A binder for this site on the phosphatidylinositol-4-phosphate 5-kinase of Fusobacterium animalis had to cover a face of beta strands rich in methionine. Methionine is greasy and flexible, offering plenty to bury but little to fix a partner's position. Hydroxyl groups lay among these side chains, and charged residues around the edges. All structures and binding changes described here were computed, and none was observed in an experiment.

The target sequence: MKMFYPNGKVMATSIFKNGKLNGISKMYYDNGKIMMKMNFIDDELNGETILYGESGKIIGKQFYINGKEVIK

The starting design, a 75-residue minibinder: MNEQEKEILRIYERMLREVKEMEKKAKIIEERIDLGLAGLGEEEREELGKFLKSVIRQLQAIHHRTFKKMYAALQ

The two are predicted to dock like this:
């Protein structure tokens, strides 16, 4: 499932399984570069969330188990 | 574009600006550390870390809410 900016570029994507978010979700800058990558299992954050700067550099990471942030 | 979609777009565009501002601040702090001004950058780094967590949580929440609503509308 995809959502678009008015300029036609992808704004965000998600994967659904059995009516729930399940898989990799992405959000994009309006210039088409990736801004955020998230992992869901059955509507819960599970795995890494990575925030990217417009330069492409990673500017933040968080890790989740069953929707709860864990410190690495 | 309907009113829901316009509201979602405004929120996403606001969040984009906040992420861009956060990257600028992180670059300034890194430059101060590289120049040996670590003491001046430590408090700012801590504040940036708090802001980073807030922005990430807001992006996660709007994404989750938006896609759940879009999926429900297609049923």

The binder laid two helices across the site. Each mutant was built on the incumbent, the best design up to that point, and compared with it. Swaps always refer to the binder, and the residues they touch are the target's.

The first mutant was L9Y+K68R. L9 had rested on target Y5 and P6, while K68 had a salt bridge to D43 and a hydrogen bond to the G19 backbone. The pair was predicted to be harmful. Y9 moved to target M3 and M11 and bonded to the F4 backbone, while R68 kept the salt bridge but lost G19. The new contacts may not have repaid those given up.

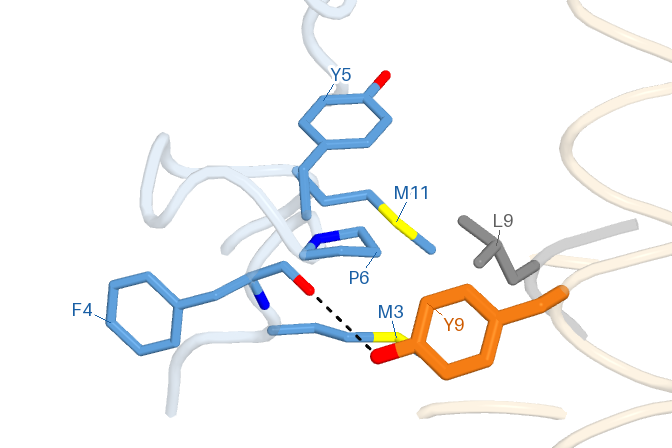
L9Y near target M3, F4, Y5, P6 and M11, with the old side chain gray, the new one orange and target residues blue. Only one of the repeated predictions is pictured each time, with dashes for its possible hydrogen bonds; the description keeps to bonds found in a majority of the models.

Y12N+F67E changed an aromatic residue on each helix. Y12 had covered target M11 and M27, and F67 had lain against M1, A12, T13, S14 and F16. The prediction was very harmful, with no reliable placement of the binder. Trading rings for an amide and a carboxylate probably left greasy surface poorly covered.

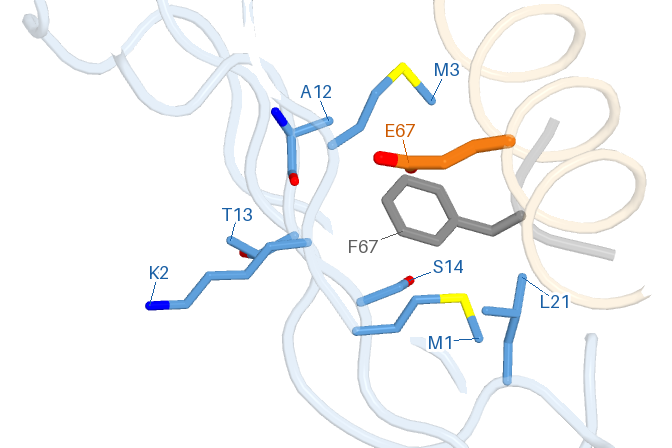
F67E overlaid on the earlier pose, near target M1, A12, T13 and S14.

E30Y+F67Q replaced the glutamate paired with target K57 and the phenylalanine beside F16. These swaps were predicted to be severely harmful, and the complex had no trustworthy arrangement. Losing the charge pair, the ring's packing or both could have been responsible.

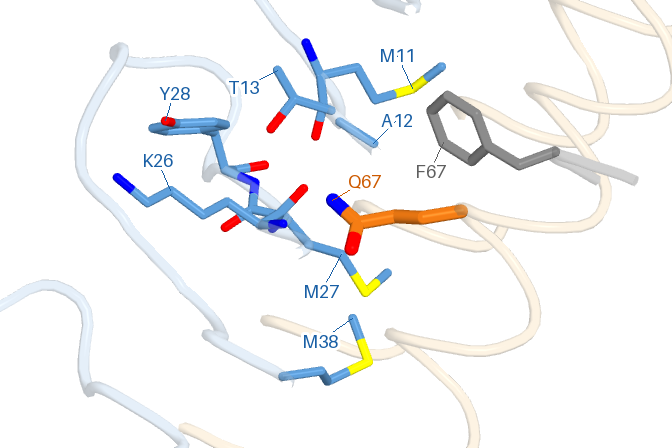
F67Q overlaid on the earlier pose, with target M11, A12, T13 and M27.

In Y12L+M70F, the outgoing tyrosine had touched target M11 and M27, and the methionine M1 and M3. The computed effect was very harmful, leaving the binder's position uncertain. Both newcomers were hydrophobic, so shape may have mattered: leucine is shorter than tyrosine, and phenylalanine stiffer than methionine.

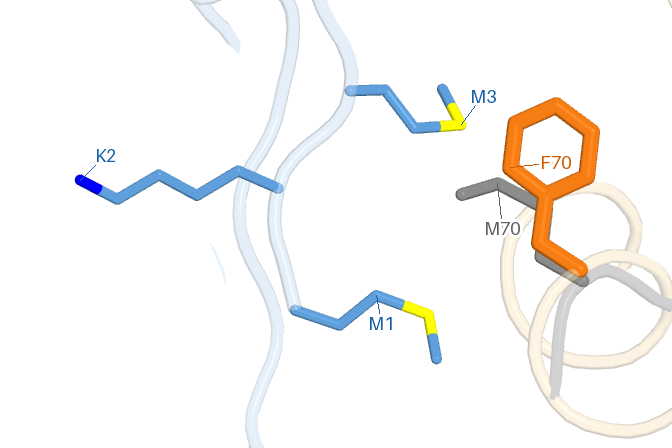
M70F beside target M1, K2 and M3.

L16R+I56R placed arginines where L16 had met target Y5, Y29, D30 and M35, and I56 had met M36, L51 and Q62. This was predicted to be highly harmful. The binder sat differently, and neither arginine held a lasting contact. Burying charge against these largely nonpolar patches was probably too costly.

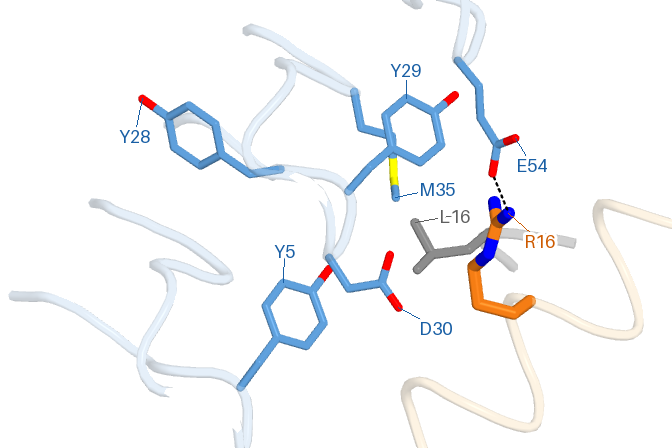
L16R with target Y5, Y29, D30 and M35.

I56R+K68S combined that arginine, at the position facing target M36 and L51, with a serine for the lysine linked to G19 and D43. It came out as very harmful in the prediction, with no dependable pose. Charge on a greasy patch was again a suspect, although serine also could not supply the salt bridge.

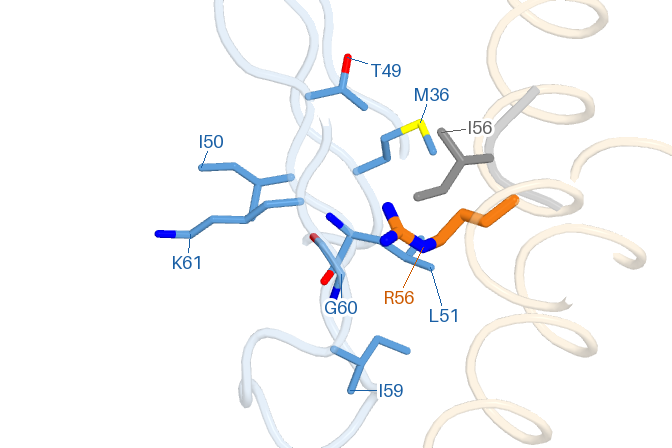
I56R overlaid on the earlier pose, near target M36, T49, L51 and G60.

M15F+H64K altered a methionine with no regular target contact and a histidine that touched only L21. The combination was predicted to be helpful and became the incumbent. K64 kept target L21, reached F40 and D43, and bonded to the D43 backbone, while F15 still had no steady partner. Lysine plausibly suited this edge, with its carbon chain on nonpolar residues and its amine by an acidic loop, but neither swap was tried alone.

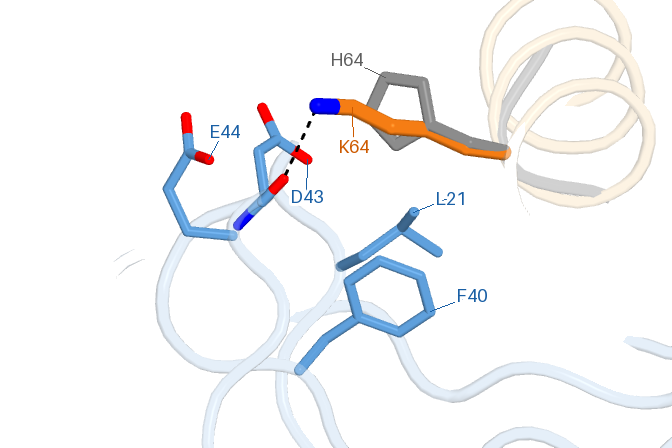
H64K among target L21, F40, D43 and E44.

Next came L59K+F67I. L59 had packed against target M27, M35 and M36, and F67 across M1, K2, A12 to S14 and F16. The swaps were predicted to be harmless but no improvement, so the incumbent stayed. K59 lay along target M35, M36 and L51, and I67 retained just M1 and F16. On the first helix, F15 gained target M3 and M11 and Y12 bonded to the F4 backbone, which may have offset the losses.

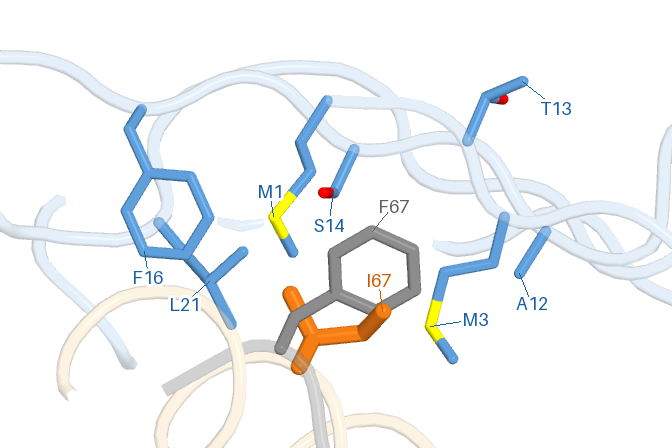
F67I with target M1, A12, T13, S14 and F16.

E23I+K68Y replaced two charged residues. E23 had touched target G53 and I59 and hydrogen-bonded to E54 and S55, while K68 had engaged G19, L21 and D43. A strongly harmful effect was predicted, and no convincing pose emerged. Isoleucine's side chain cannot form hydrogen bonds and tyrosine cannot form the salt bridge, so both ends of the interface may have loosened.

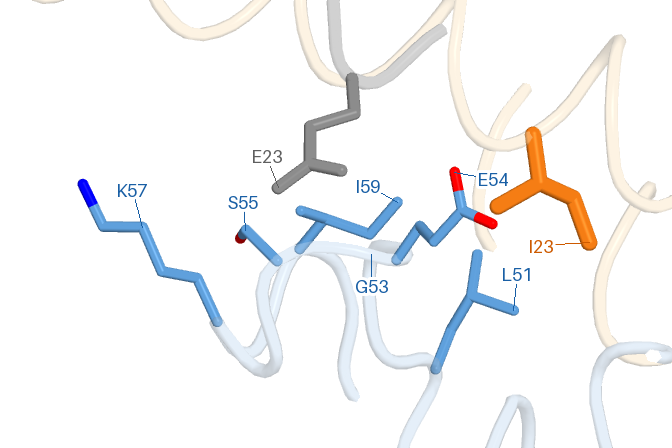
E23I overlaid on the earlier pose, by target G53, E54, S55 and I59.

Y12W+F67E enlarged the ring over target M11 and M27 and put an acid in place of the ring over A12 to S14 and F16. The mutant was predicted to be very harmful, with the docking unresolved. The shared glutamate made a plausible link to the Y12N+F67E result, leaving tryptophan's own effect unknown.

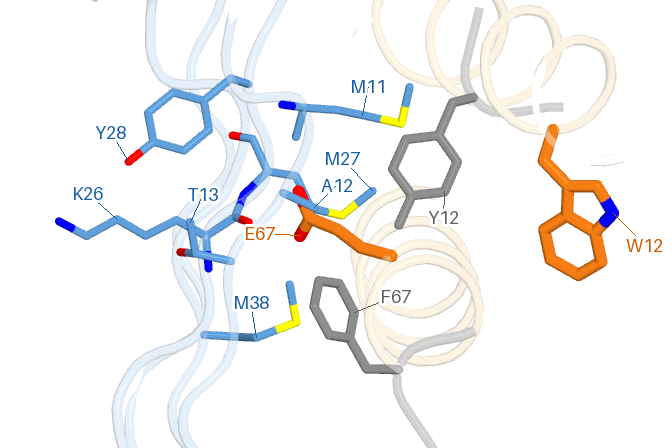
F67E and Y12W overlaid on the earlier pose, with target M11, A12, T13 and M27.

I56Y+H63Q acted on the second helix. I56 had contacted target L51 and Q62, while H63 had packed on S25, M27 and M38 and hydrogen-bonded to S14 and S25. Together the swaps were predicted to be severely harmful. Y56 kept its neighbors and added target G60, whereas Q63 kept the packing but lost both serine bonds. Those bonds may have needed histidine's geometry, though strain from the bulkier tyrosine was also possible.

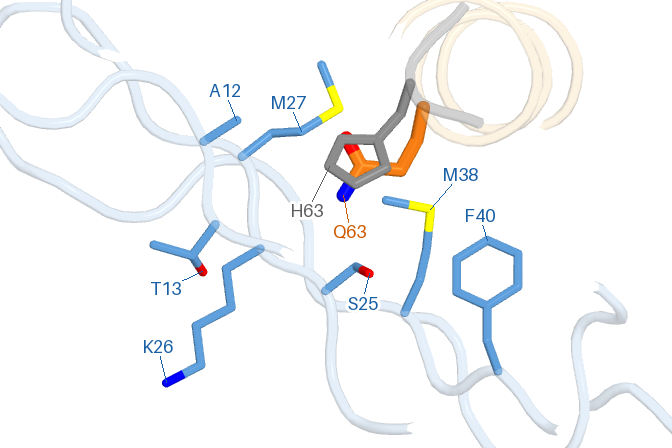
H63Q near target S25, M27, M38 and F40.

I8L+L9M made conservative changes where I8 had touched target M3, and L9 had touched Y5, P6 and M11. The prediction was harmful. M9 preserved the leucine's contacts, but L8 slipped off target M3. That small loss of packing may explain the decline.

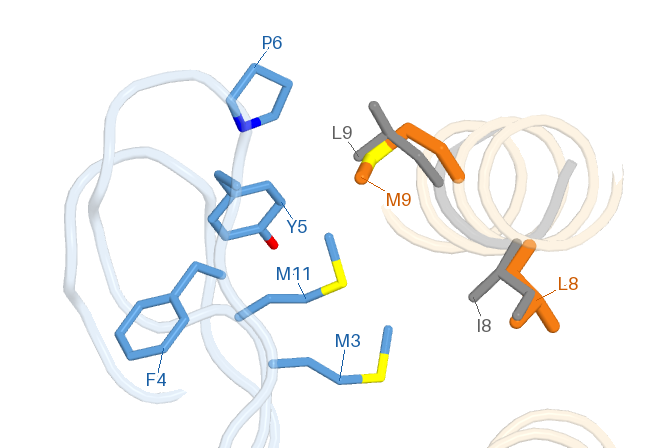
L9M and I8L beside target M3, Y5, P6 and M11.

R57M+F67Q removed the arginine paired with target E69 and the ring lying between M1 and F16. This was predicted to be harmless, roughly matching the incumbent without replacing it. The binder took a different pose in which neither new residue consistently touched the target. The contacts did not explain the tie, which said little about glutamine's fit in the original pose.

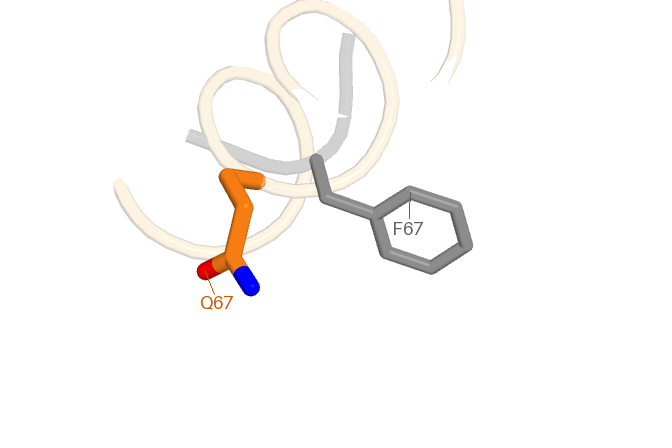
F67Q with the old binder overlaid on the new pose and no target residue close enough to draw.

L16Y+A26I enlarged two residues on the first helix. L16 had contacted target Y5, Y29, D30 and M35, while A26 had no stable contact. The pair was predicted to be helpful and took over as incumbent. Y16 settled on target Y5 and P6, and I26 reached M35 and L51. Nearby, F15 gained target M3 and Y12 bonded to the F4 backbone, while L9 left Y5 and P6. The gain probably reflected a better fit of the whole helix, with a ring at one end of the face and a branched side chain at the other.

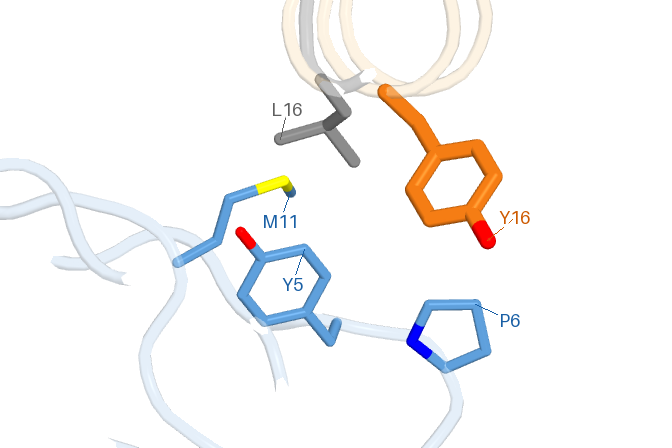
L16Y with target Y5, P6 and M11, the old binder overlaid on the new pose.

In Q60R+Y71F, Q60 had been nestled among target M38, L45, T49 and Y64, hydrogen-bonding to the last two, and Y71 had covered M1, F16 and G19. The swaps were predicted to be very harmful. In a different pose, R60 lay by target L21 and D43, and F71 had no persistent contact. Arginine was probably a poor fit for glutamine's snug polar niche, though the missing tyrosine hydroxyl could have contributed.

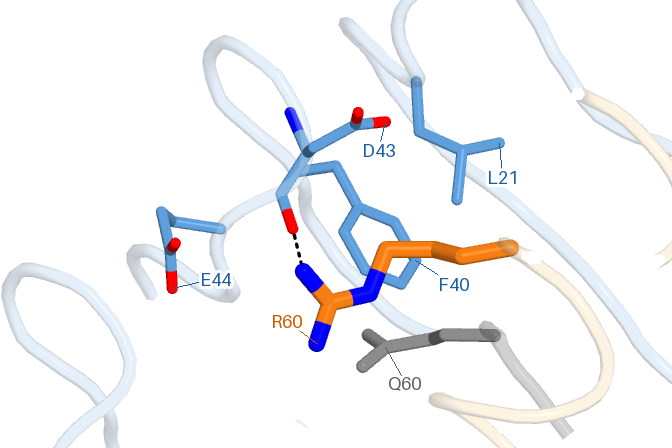
Q60R near target L21, F40 and D43, the old binder overlaid on the new pose.

I26L+L59Q changed the isoleucine on target M35 and L51 and the leucine on M27 and M36. The computed result was strongly harmful. The binder shifted, leaving L26 on target M35 and I59, and Q59 on M1. Altered packing over the central methionines may have let it slide. Polarity at binder position 59 was not a sufficient explanation, since lysine had been tolerated there in another pairing.

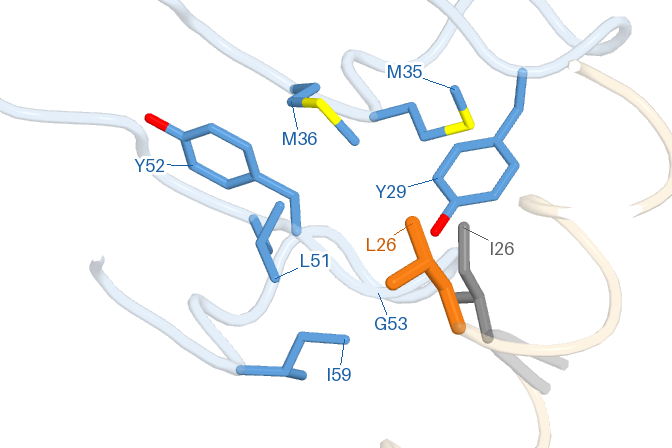
I26L among target M35, M36, L51 and I59.

F15M+K53P replaced a ring that by now touched target M3, M11, A12 and M27, and a lysine paired with E69. The mutant was predicted to be harmless, with no gain, and was not carried forward. M15 kept all of those neighbors except M27, while P53 made no steady contact. Methionine seemed an adequate substitute and this salt bridge dispensable, although proline usually strains a helix.

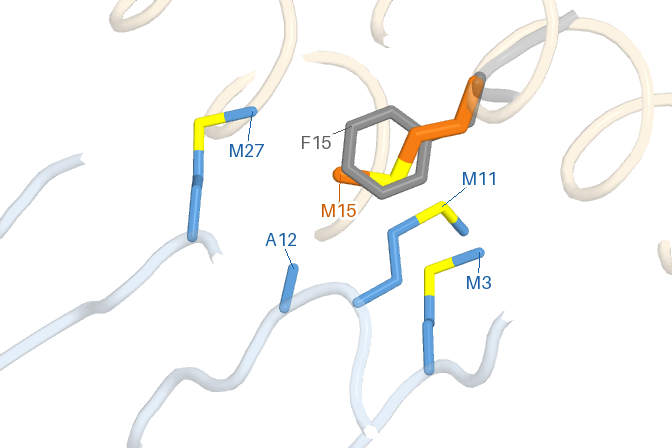
F15M against target M3, M11, A12 and M27.

F67Y+L74Y introduced tyrosines where F67 had packed on target M1, M3, A12 to S14 and F16, and L74 had only grazed M1. This was predicted to be highly harmful. The binder adopted another pose, with neither tyrosine steadily engaged. There may have been no room for a hydroxyl at position 67, but the added bulk at 74 could not be ruled out.

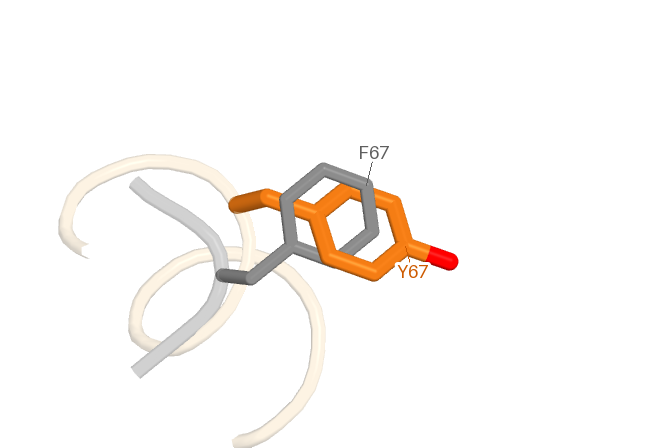
F67Y with the old binder overlaid on the new pose and no target residue within drawing range.

The best design overall carried M15F+L16Y+A26I+H64K. It was predicted to bind far better than the start, with a confidently modelled interface.

Its sequence: MNEQEKEILRIYERFYREVKEMEKKIKIIEERIDLGLAGLGEEEREELGKFLKSVIRQLQAIHKRTFKKMYAALQ

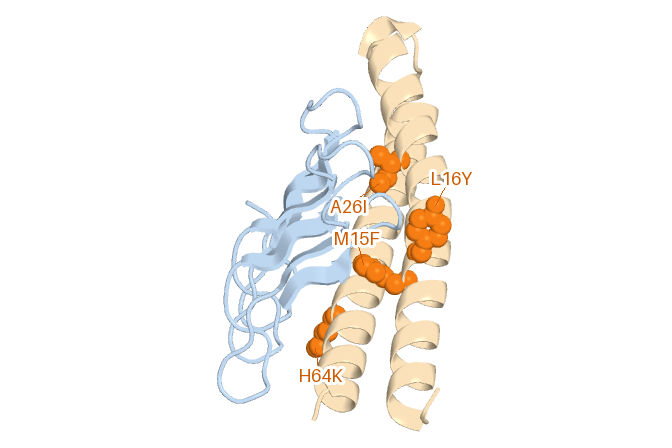
The final complex, with the target pale blue, the binder pale orange and the side chains changed from the start as orange spheres.

The predictions favored broad nonpolar cover of the methionines, held in place by hydrogen bonds, although paired swaps left individual contributions uncertain. On the binder's first helix, that meant rings at 12 and 16 against target M3 to P6 and M11, phenylalanine or methionine at 15, and isoleucine at 26 over M35 and L51. On the second, it meant I56 and L59 over target L51, M36 and M27, with F67, M70 and Y71 around M1, M3 and F16.

The favored polar residues were binder H63 for target S14 and S25, Q60 for T49 and Y64, and lysines at 64 and 68 beside D43. At the opposite edge, binder E30 had taken over the bonds to target E54 and S55, and D34 paired with K57. Either salt bridge to target E69 could be lost in a mutant with little predicted cost. The combinations to avoid, by these predictions, were those that put arginine or tyrosine at binder position 56, put glutamate or tyrosine at 67, replaced Y12, or removed the hydrogen bonds made by Q60, H63 or K68.